Researcher: The target is bacterial serine/threonine-protein phosphatase 1, or possibly one domain of it: MMRPEEIYQQIEAKNWRHVWVVGDIHGCFSMLMKRLRECRFDPQQDLLVSVGDLIDRGPDSLGCLALLRESWMTAVRGNHEQMALDARASSQSTLWLMNGGDWFTRLTAEHAAQAEALFILCQRLPLDTGSSLPP

The starting nanobody, numbered sequentially along the chain, is: EVQLVESGGGLVQPGGSLRLSCAASGRTSSIYYLGWFRQAPGKGRELVASIDIRYDLPYYPDSVEGRFTISRDNAKRMVYLQMNSLRAEDTAVYYCAAKERSRPPRTFDYWGQGTQVTVSS

Co-folded model of the target and the binder:
């Protein structure tokens, strides 16, 4: 069985078909997916760059946060990600909950564990990435 | 390990329709992408549909856009390819394929044996 394409490890960072930039998502996972379908986005050829604020307010913050695990998505850490990280580090959630972080308190134990792992990825996001992503 | 078995191929007249099925078995929980590929005699294997199953995000190349639709039934562990408005150039062996997240982009890990589709008058 032959692979459909050659090995990409050295070429991948330089050969994205399209680079798409998205503004504040705020938990609007289904709307984001709808937009990607409309653009004919291909997770195997294209890159999505978020300017941050993936979570809070909208109906599916966990779904949006989970995108950080994808090789086709990258982000800058927004204010809402920082509020969540601060709440976790200090064990004081009042500010975050007042600003739309209440979705976290409604997660099952399993989904809360997922969110905690994803917050570790948020710690690695730059606040002001000079982005090495193609224009 | 994941096993994929295609069915539904056959002879069809130009302009006709055909629905291919792919039954998945084994440890399917690690699969993030499903796809359909085809290979005509003497030609390379080409993607005709894929879907990121966690996000329900399909992709089709221009050659089949608007004519082919990938879908799935998670309860039955089935993947489908609906092919409409078939043309002679769609004649090929069609393969179902699956990809785990940890592999490089465009690299599919598991392949079926293929099912023949022939479009002829």
């Amino acid at each position: 069985m032959m692979r459909p394409e050659e090995i990409y490890q050295q070429i991948e960072a330089k050969n994205w078909r399209h680079v798409w930039v998205v503004g504040d998502i705020h938990g609007c996972f289904s709307m984001l997916m709808k937009r990607l379908r409309e653009c004919r986005f291909d997770p195997q050829q294209d890159l999505l760059v978020s300017v941050g604020d993936l979570i809070d307010r909208g109906p599916d913050s966990l779904g949006c946060l989970a995108l950080l695990r994808e090789s086709w998505m990258t982000a800058v850490r927004g204010n809402h990600e920082q509020m969540a990280l601060d709440a976790r580090a200090s064990s004081q959630s009042t500010l975050w909950l007042m600003n739309g972080g209440d979705w976290f308190t409604r997660l099952t134990a399993e989904h809360a564990a997922q969110a905690e792992a994803l917050f570790i990825l948020c710690q690695r996001l730059p606040l002001d990435t000079g982005s090495s992503l193609p224009p | 390990e994941v096993q994929l078995v295609e069915s539904g191929g056959g002879l069809v007249q130009p302009g006709g329709s055909l629905r291919l099925s792919c039954a998945a078995s084994g440890r399917t929980s690690s699969i993030y992408y499903l796809g359909w590929f085809r290979q005509a005699p003497g030609k390379g294997r080409e993607l005709v549909a894929s879907i990121d199953i966690r996000y329900d995000l399909p992709y089709y190349p221009d050659s089949v856009e608007g004519r082919f639709t990938i879908s799935r039934d998670n309860a039955k562990r089935m993947v489908y390819l609906q092919m409409n408005s078939l043309r002679a150039e769609d004649t090929a062996v069609y393969y179902c394929a699956a990809k785990e997240r940890s592999r490089p982009p465009r690299t599919f890990d598991y392949w079926g044996q293929g099912t023949q589709v022939t479009v002829s008058s």

Modeller: All the structures and effects on binding here come from a prediction model, not from laboratory measurements.

Researcher: What does Y55L, in CDR2, do?

Modeller: Predicted affinity falls. The binder's Tyr55 rests against the target's Phe29, Met33, Leu67, Glu70 and Trp72, and hydrogen-bonds to Glu70. With leucine, the nanobody has no reliable placement. Leucine is hydrophobic too, but this site probably needs a broad ring, a polar tip, or both.

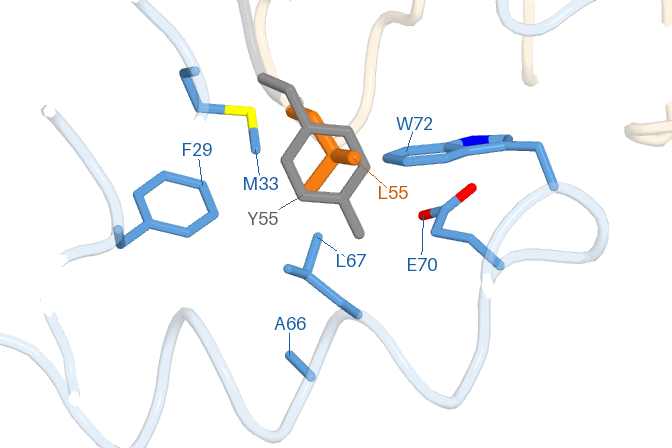
Y55L is shown near Phe29, Met33, Leu67, Glu70 and Trp72, with the old side chain gray, the new one orange and target residues blue. Each close-up shows one of several predicted models, with close polar atoms joined by dashes; a bond that most other predictions lack is treated as absent in the text.

Researcher: And L57Q, in the same loop?

Modeller: Predicted affinity falls sharply. The binder's Leu57 lies against the target's Leu36, Arg37 and Pro43, whose side chains all offer nonpolar carbon. The mutant's position is uncertain, so I can only infer that a flexible amide covers this surface poorly.

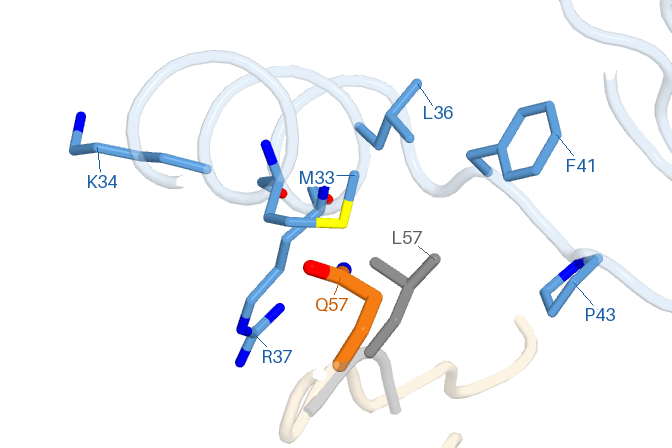
L57Q is shown with the target's Leu36, Arg37, Phe41 and Pro43.

Researcher: What about R106F, in CDR3?

Modeller: It brings a large fall in predicted affinity. The binder's Arg106 touches and hydrogen-bonds to the target's Gln45, while its backbone bonds to Gln44. No dependable complex emerges with phenylalanine, whose side chain cannot make such bonds. That may be costly on so polar a loop.

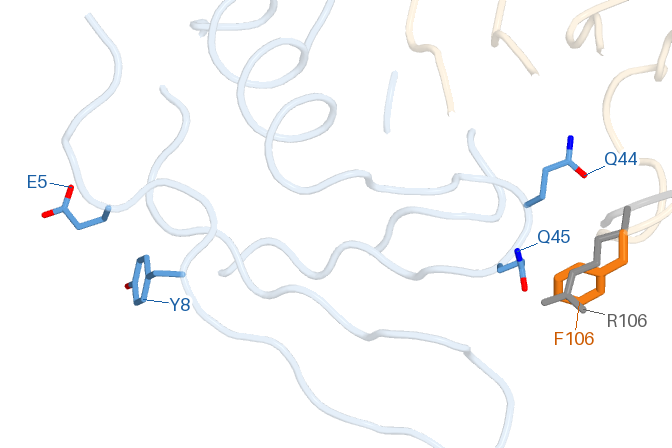
R106F appears beside the target's Gln44 and Gln45.

Researcher: How does Y33R+P104V+P105L+T107V fare?

Modeller: Predicted affinity falls steeply. In the binder, Tyr33 of CDR1 sits against the target's Pro43 and Gln44, and Pro105 also meets Gln44. Pro104 and Thr107 have no consistent partners. The mutant cannot be placed with confidence. Losing the ring could matter, as could loosening CDR3 by removing prolines, but the effects can't be separated.

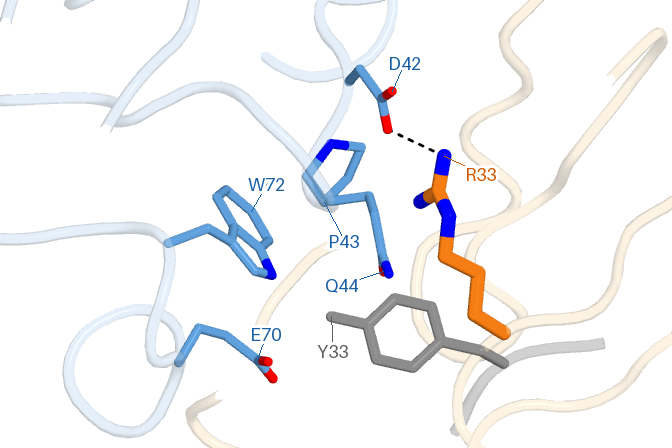
Y33R is shown near the target's Pro43, Gln44, Glu70 and Trp72.

Researcher: What happens with D52S+Y55G+L57S+R101N?

Modeller: Again predicted affinity falls a long way, and the binding arrangement becomes unclear. The binder's Asp52 no longer sets a negative charge near the target's Glu70, but the bulky Tyr55 and Leu57 go too, along with Arg101, which hydrogen-bonds to the backbone of the target's Arg69. Stripping CDR2 of its packing is a plausible cause, though no replacement is isolated.

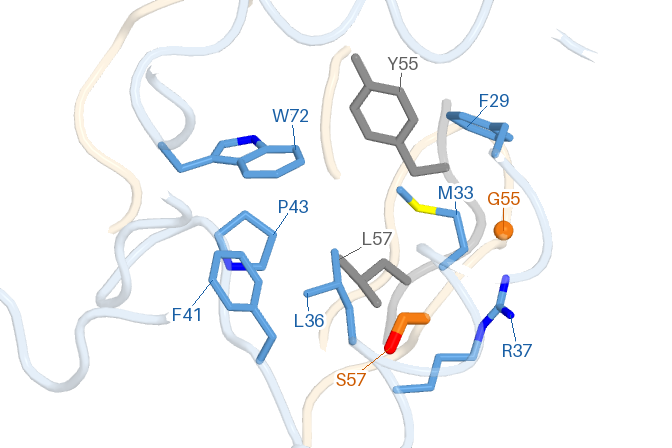
Y55G+L57S is laid onto the earlier design's pose, near the target's Phe29, Met33, Leu36, Arg37, Pro43 and Trp72.

Researcher: And T107D by itself, in CDR3?

Modeller: Predicted affinity stays about level. Neither threonine nor aspartate keeps a contact with the target, so the new charge apparently has little to act on. The starting design remains the running best.

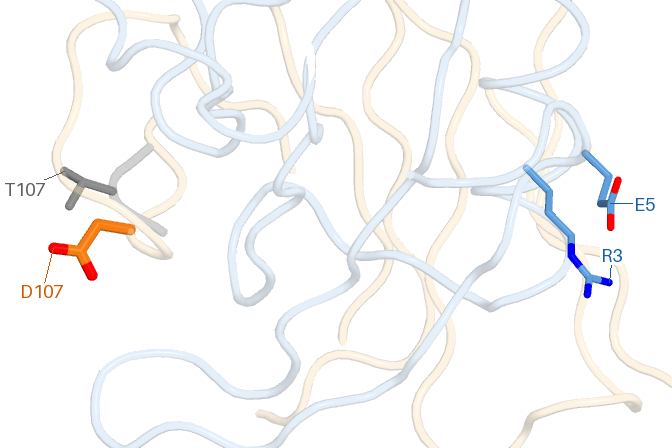
T107D is drawn with the target's Arg3 and Glu5.

Researcher: What does P105R do in that loop?

Modeller: It leaves predicted affinity essentially unchanged. The binder's Pro105 rests on the target's Gln44, which arginine only grazes. A backbone hydrogen bond from framework Tyr60 to the target's Arg40 also disappears. Neither contact seems decisive, and the replacement isn't kept.

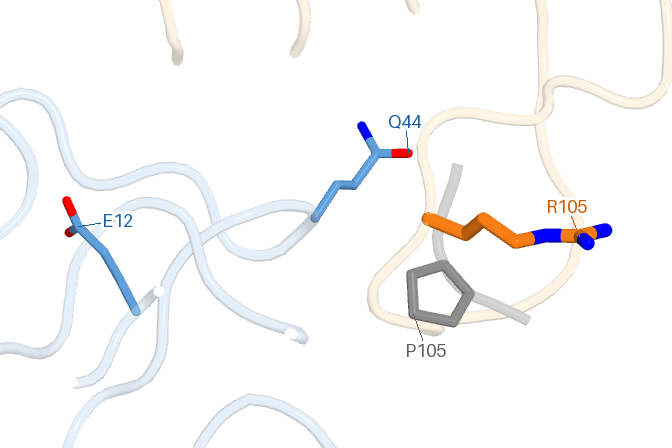
P105R appears with the target's Glu12 and Gln44.

Researcher: How about P58E, back in CDR2?

Modeller: Predicted affinity falls. The binder's Pro58 leans on the target's Arg37. Glutamate might in principle pair with that arginine, but the prediction settles on no clear complex. Proline's compact ring, or its restraint of the backbone, may be worth more than an opposite charge.

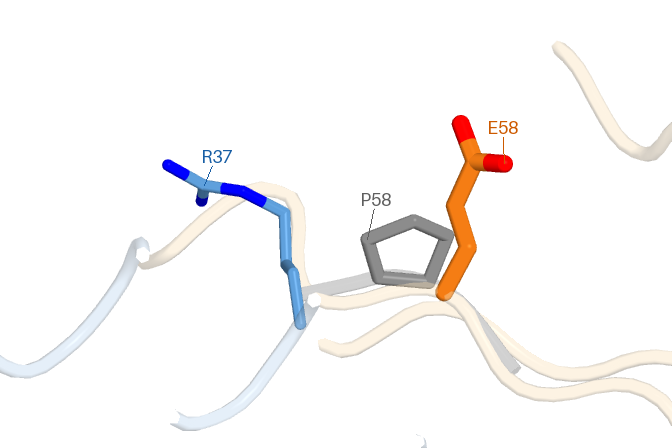
P58E is shown beside the target's Arg37.

Researcher: And Y55N?

Modeller: The fall in predicted affinity is large, and the docking is uncertain. Asparagine can hydrogen-bond, but is probably too short to reach the target's Glu70 as tyrosine does, and too polar for Phe29, Met33 and Leu67. Taken with leucine, this suggests that neither a greasy nor a polar side chain alone can stand in for Tyr55.

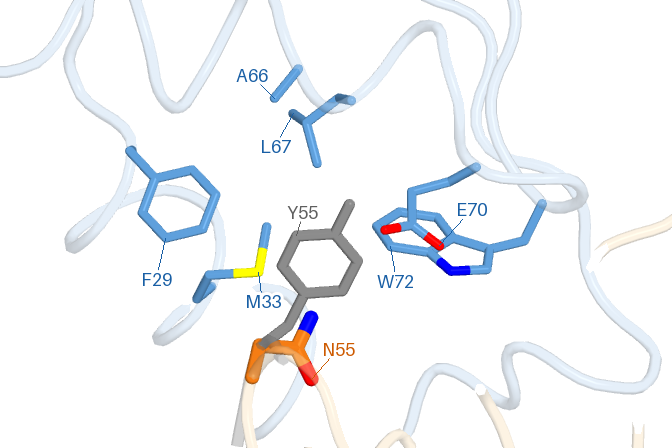
Y55N is drawn among the target's Phe29, Met33, Leu67, Glu70 and Trp72.

Researcher: What comes of F108Y, in CDR3?

Modeller: Predicted affinity rises. The binder's Phe108 simply lies against the target's Gln44, whereas tyrosine hydrogen-bonds to it. The added hydroxyl likely gives the glutamine a polar partner while preserving the ring's shape. This mutant becomes the running best, and Tyr108 is carried forward.

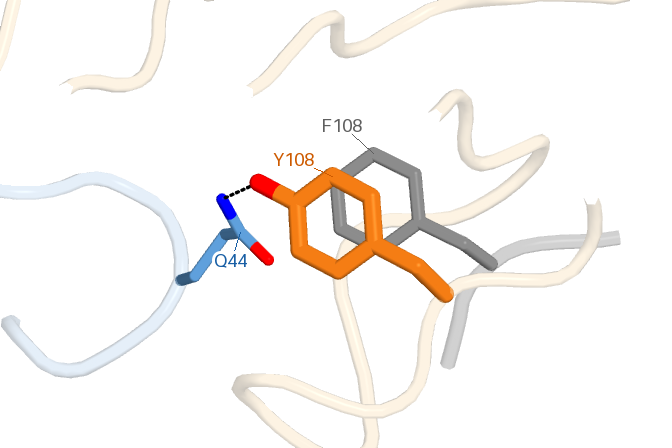
F108Y is shown with the target's Gln44.

Researcher: On that background, what does P105G do?

Modeller: Predicted affinity hardly moves. Glycine makes only glancing contact with the target's Gln44, where proline sits against it. Since arginine is tolerated too, this side chain probably contributes little. The running best keeps Pro105.

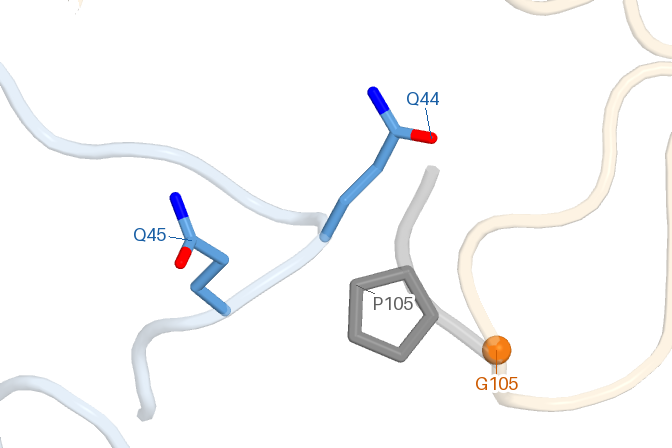
P105G appears near the target's Gln44 and Gln45.

Researcher: And R54P+Y55W+L57I+S102V?

Modeller: Predicted affinity falls heavily, with no trustworthy placement. The binder gives up Arg54's salt bridge and Tyr55's hydrogen bond, both to the target's Glu70, and changes shape at Leu57. Ser102 only brushes Pro43, Gln44, Ser71 and Trp72 on the target. Losing the Glu70 partners could explain it, as could proline distorting CDR2, so tryptophan and isoleucine can't be judged individually.

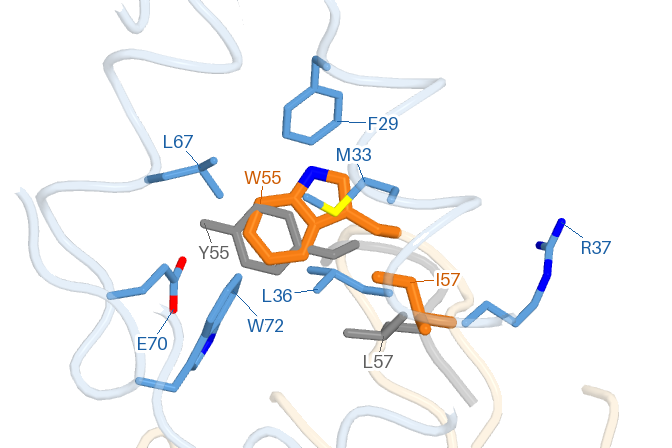
Y55W+L57I is shown with the target's Phe29, Met33, Leu36, Arg37, Leu67, Glu70 and Trp72.

Researcher: What about Y108R?

Modeller: There is a steep fall in predicted affinity. Tyr108's hydrogen bond to the target's Gln44 is gone, and arginine finds no lasting contact. The binder's Lys99 loses its bond to Gln44 as well. Both phenylalanine and tyrosine serve better here, so the ring may help organize this part of the interface.

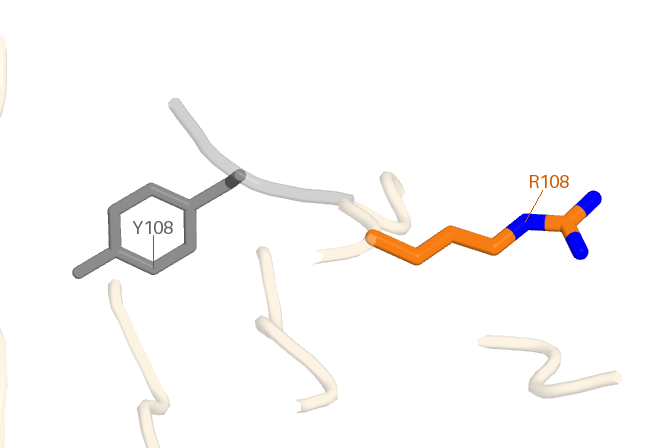
Y108R is shown with the old binder laid onto the new pose, and no target residue is close enough to draw.

Researcher: How does D52L, in CDR2, compare?

Modeller: Predicted affinity rises. In the running best, the binder's Asp52 scarcely reaches the target's Pro43 and Trp72, while leucine nestles against both. The target's Glu70 also gains a hydrogen bond from the binder's Tyr32 and a salt bridge from Arg101. Leucine probably suits those nonpolar rings, and removing a negative charge may make Glu70 easier to engage. The running best now carries D52L+F108Y.

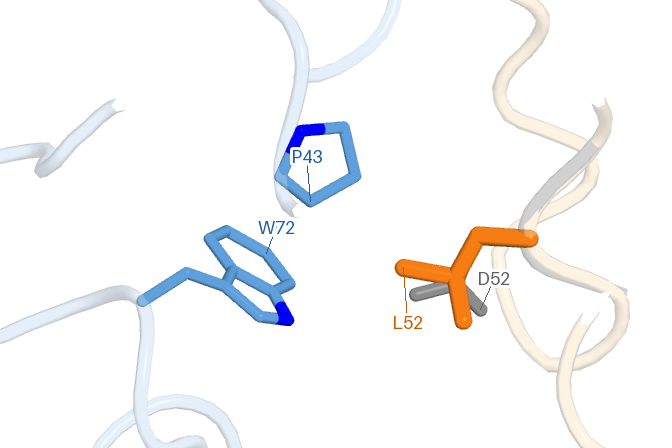
D52L is drawn with the target's Pro43 and Trp72.

Researcher: And Y32K+L52F+L57Y+R106H?

Modeller: Predicted affinity rises, making this the running best. The binder's Tyr57 keeps leucine's contacts with the target's Leu36, Arg37 and Pro43, reaches Phe41, and hydrogen-bonds to the backbone of Leu36, Arg37 and Phe41. Unlike glutamine, it offers a broad ring with its polar group. Phe52 lies against the target's Glu70 and Trp72 instead of Pro43 and Trp72.

In the preceding design, Arg106 forms a salt bridge with the target's Asp42. His106 hydrogen-bonds to Asp42 and Gln44, retains the backbone bond to Gln44, and contacts both Gln44 and Gln45. It has the polar atoms that phenylalanine lacks. The binder's Lys99 and Pro105 also gain packing on Gln44, and Arg103 bonds to that residue's backbone.

There are losses: Lys32 drops tyrosine's bond to the target's Glu70, Arg101 loses its salt bridge there, and Tyr33 leaves Pro43. The gain belongs to the combination, since none of these replacements is made alone.

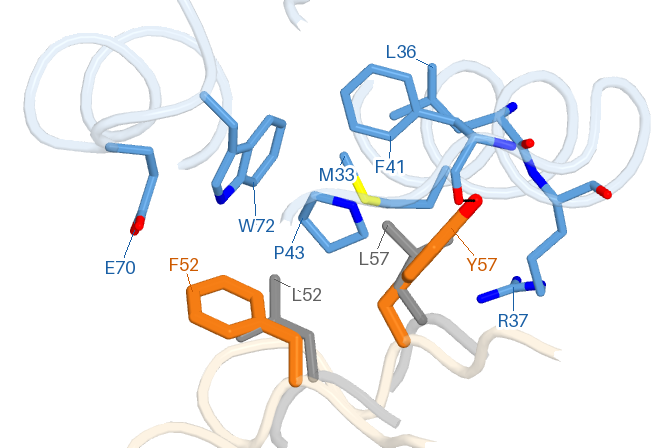
L57Y+L52F is shown with the target's Leu36, Arg37, Phe41, Pro43, Glu70 and Trp72.

Researcher: Which design is best overall?

Modeller: That one, which differs from the start by Y32K+D52F+L57Y+R106H+F108Y. Its predicted affinity is far higher than the starting design's, though confidence in the modelled interface is only moderate.

Its sequence is: EVQLVESGGGLVQPGGSLRLSCAASGRTSSIKYLGWFRQAPGKGRELVASIFIRYDYPYYPDSVEGRFTISRDNAKRMVYLQMNSLRAEDTAVYYCAAKERSRPPHTYDYWGQGTQVTVSS

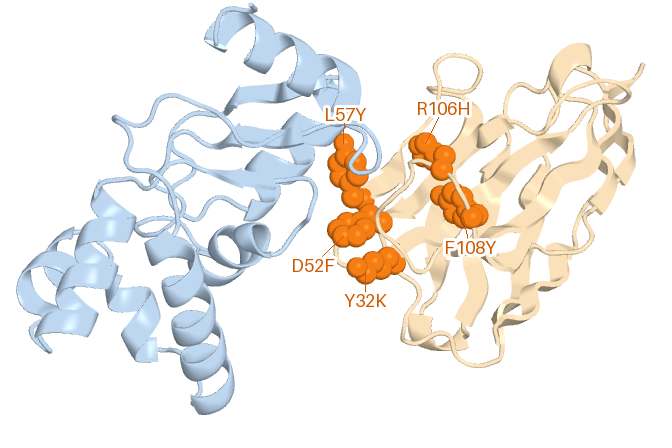
The whole final complex is shown with the target pale blue, the binder pale orange and the side chains that differ from the start as orange spheres.

Researcher: So what does this target want from a binder?

Modeller: In CDR2, the predictions favor Tyr55 against the target's Phe29, Leu67 and Trp72, with its hydroxyl and the neighboring Arg54 engaging Glu70. They favor a hydrophobic residue at binder position 52 beside Trp72, and Pro58 against Arg37. Position 57 appears to need a large nonpolar face, with tyrosine adding bonds to the target's backbone in the best combination.

In CDR3, they favor hydrogen-bonding partners for the target's Asp42, Gln44 and Gln45: histidine or arginine at 106, and tyrosine at 108. Positions 105 and 107 look more forgiving. The binder's framework Tyr60, Asp62 and Glu65 hold the target's Arg40, though no mutant tests them.

The predictions argue against aspartate at 52, leucine or asparagine at 55, glutamine at 57, glutamate at 58, phenylalanine at 106 and arginine at 108. The recurring preference is for rings that cover the target's surface while bringing a polar atom to a partner.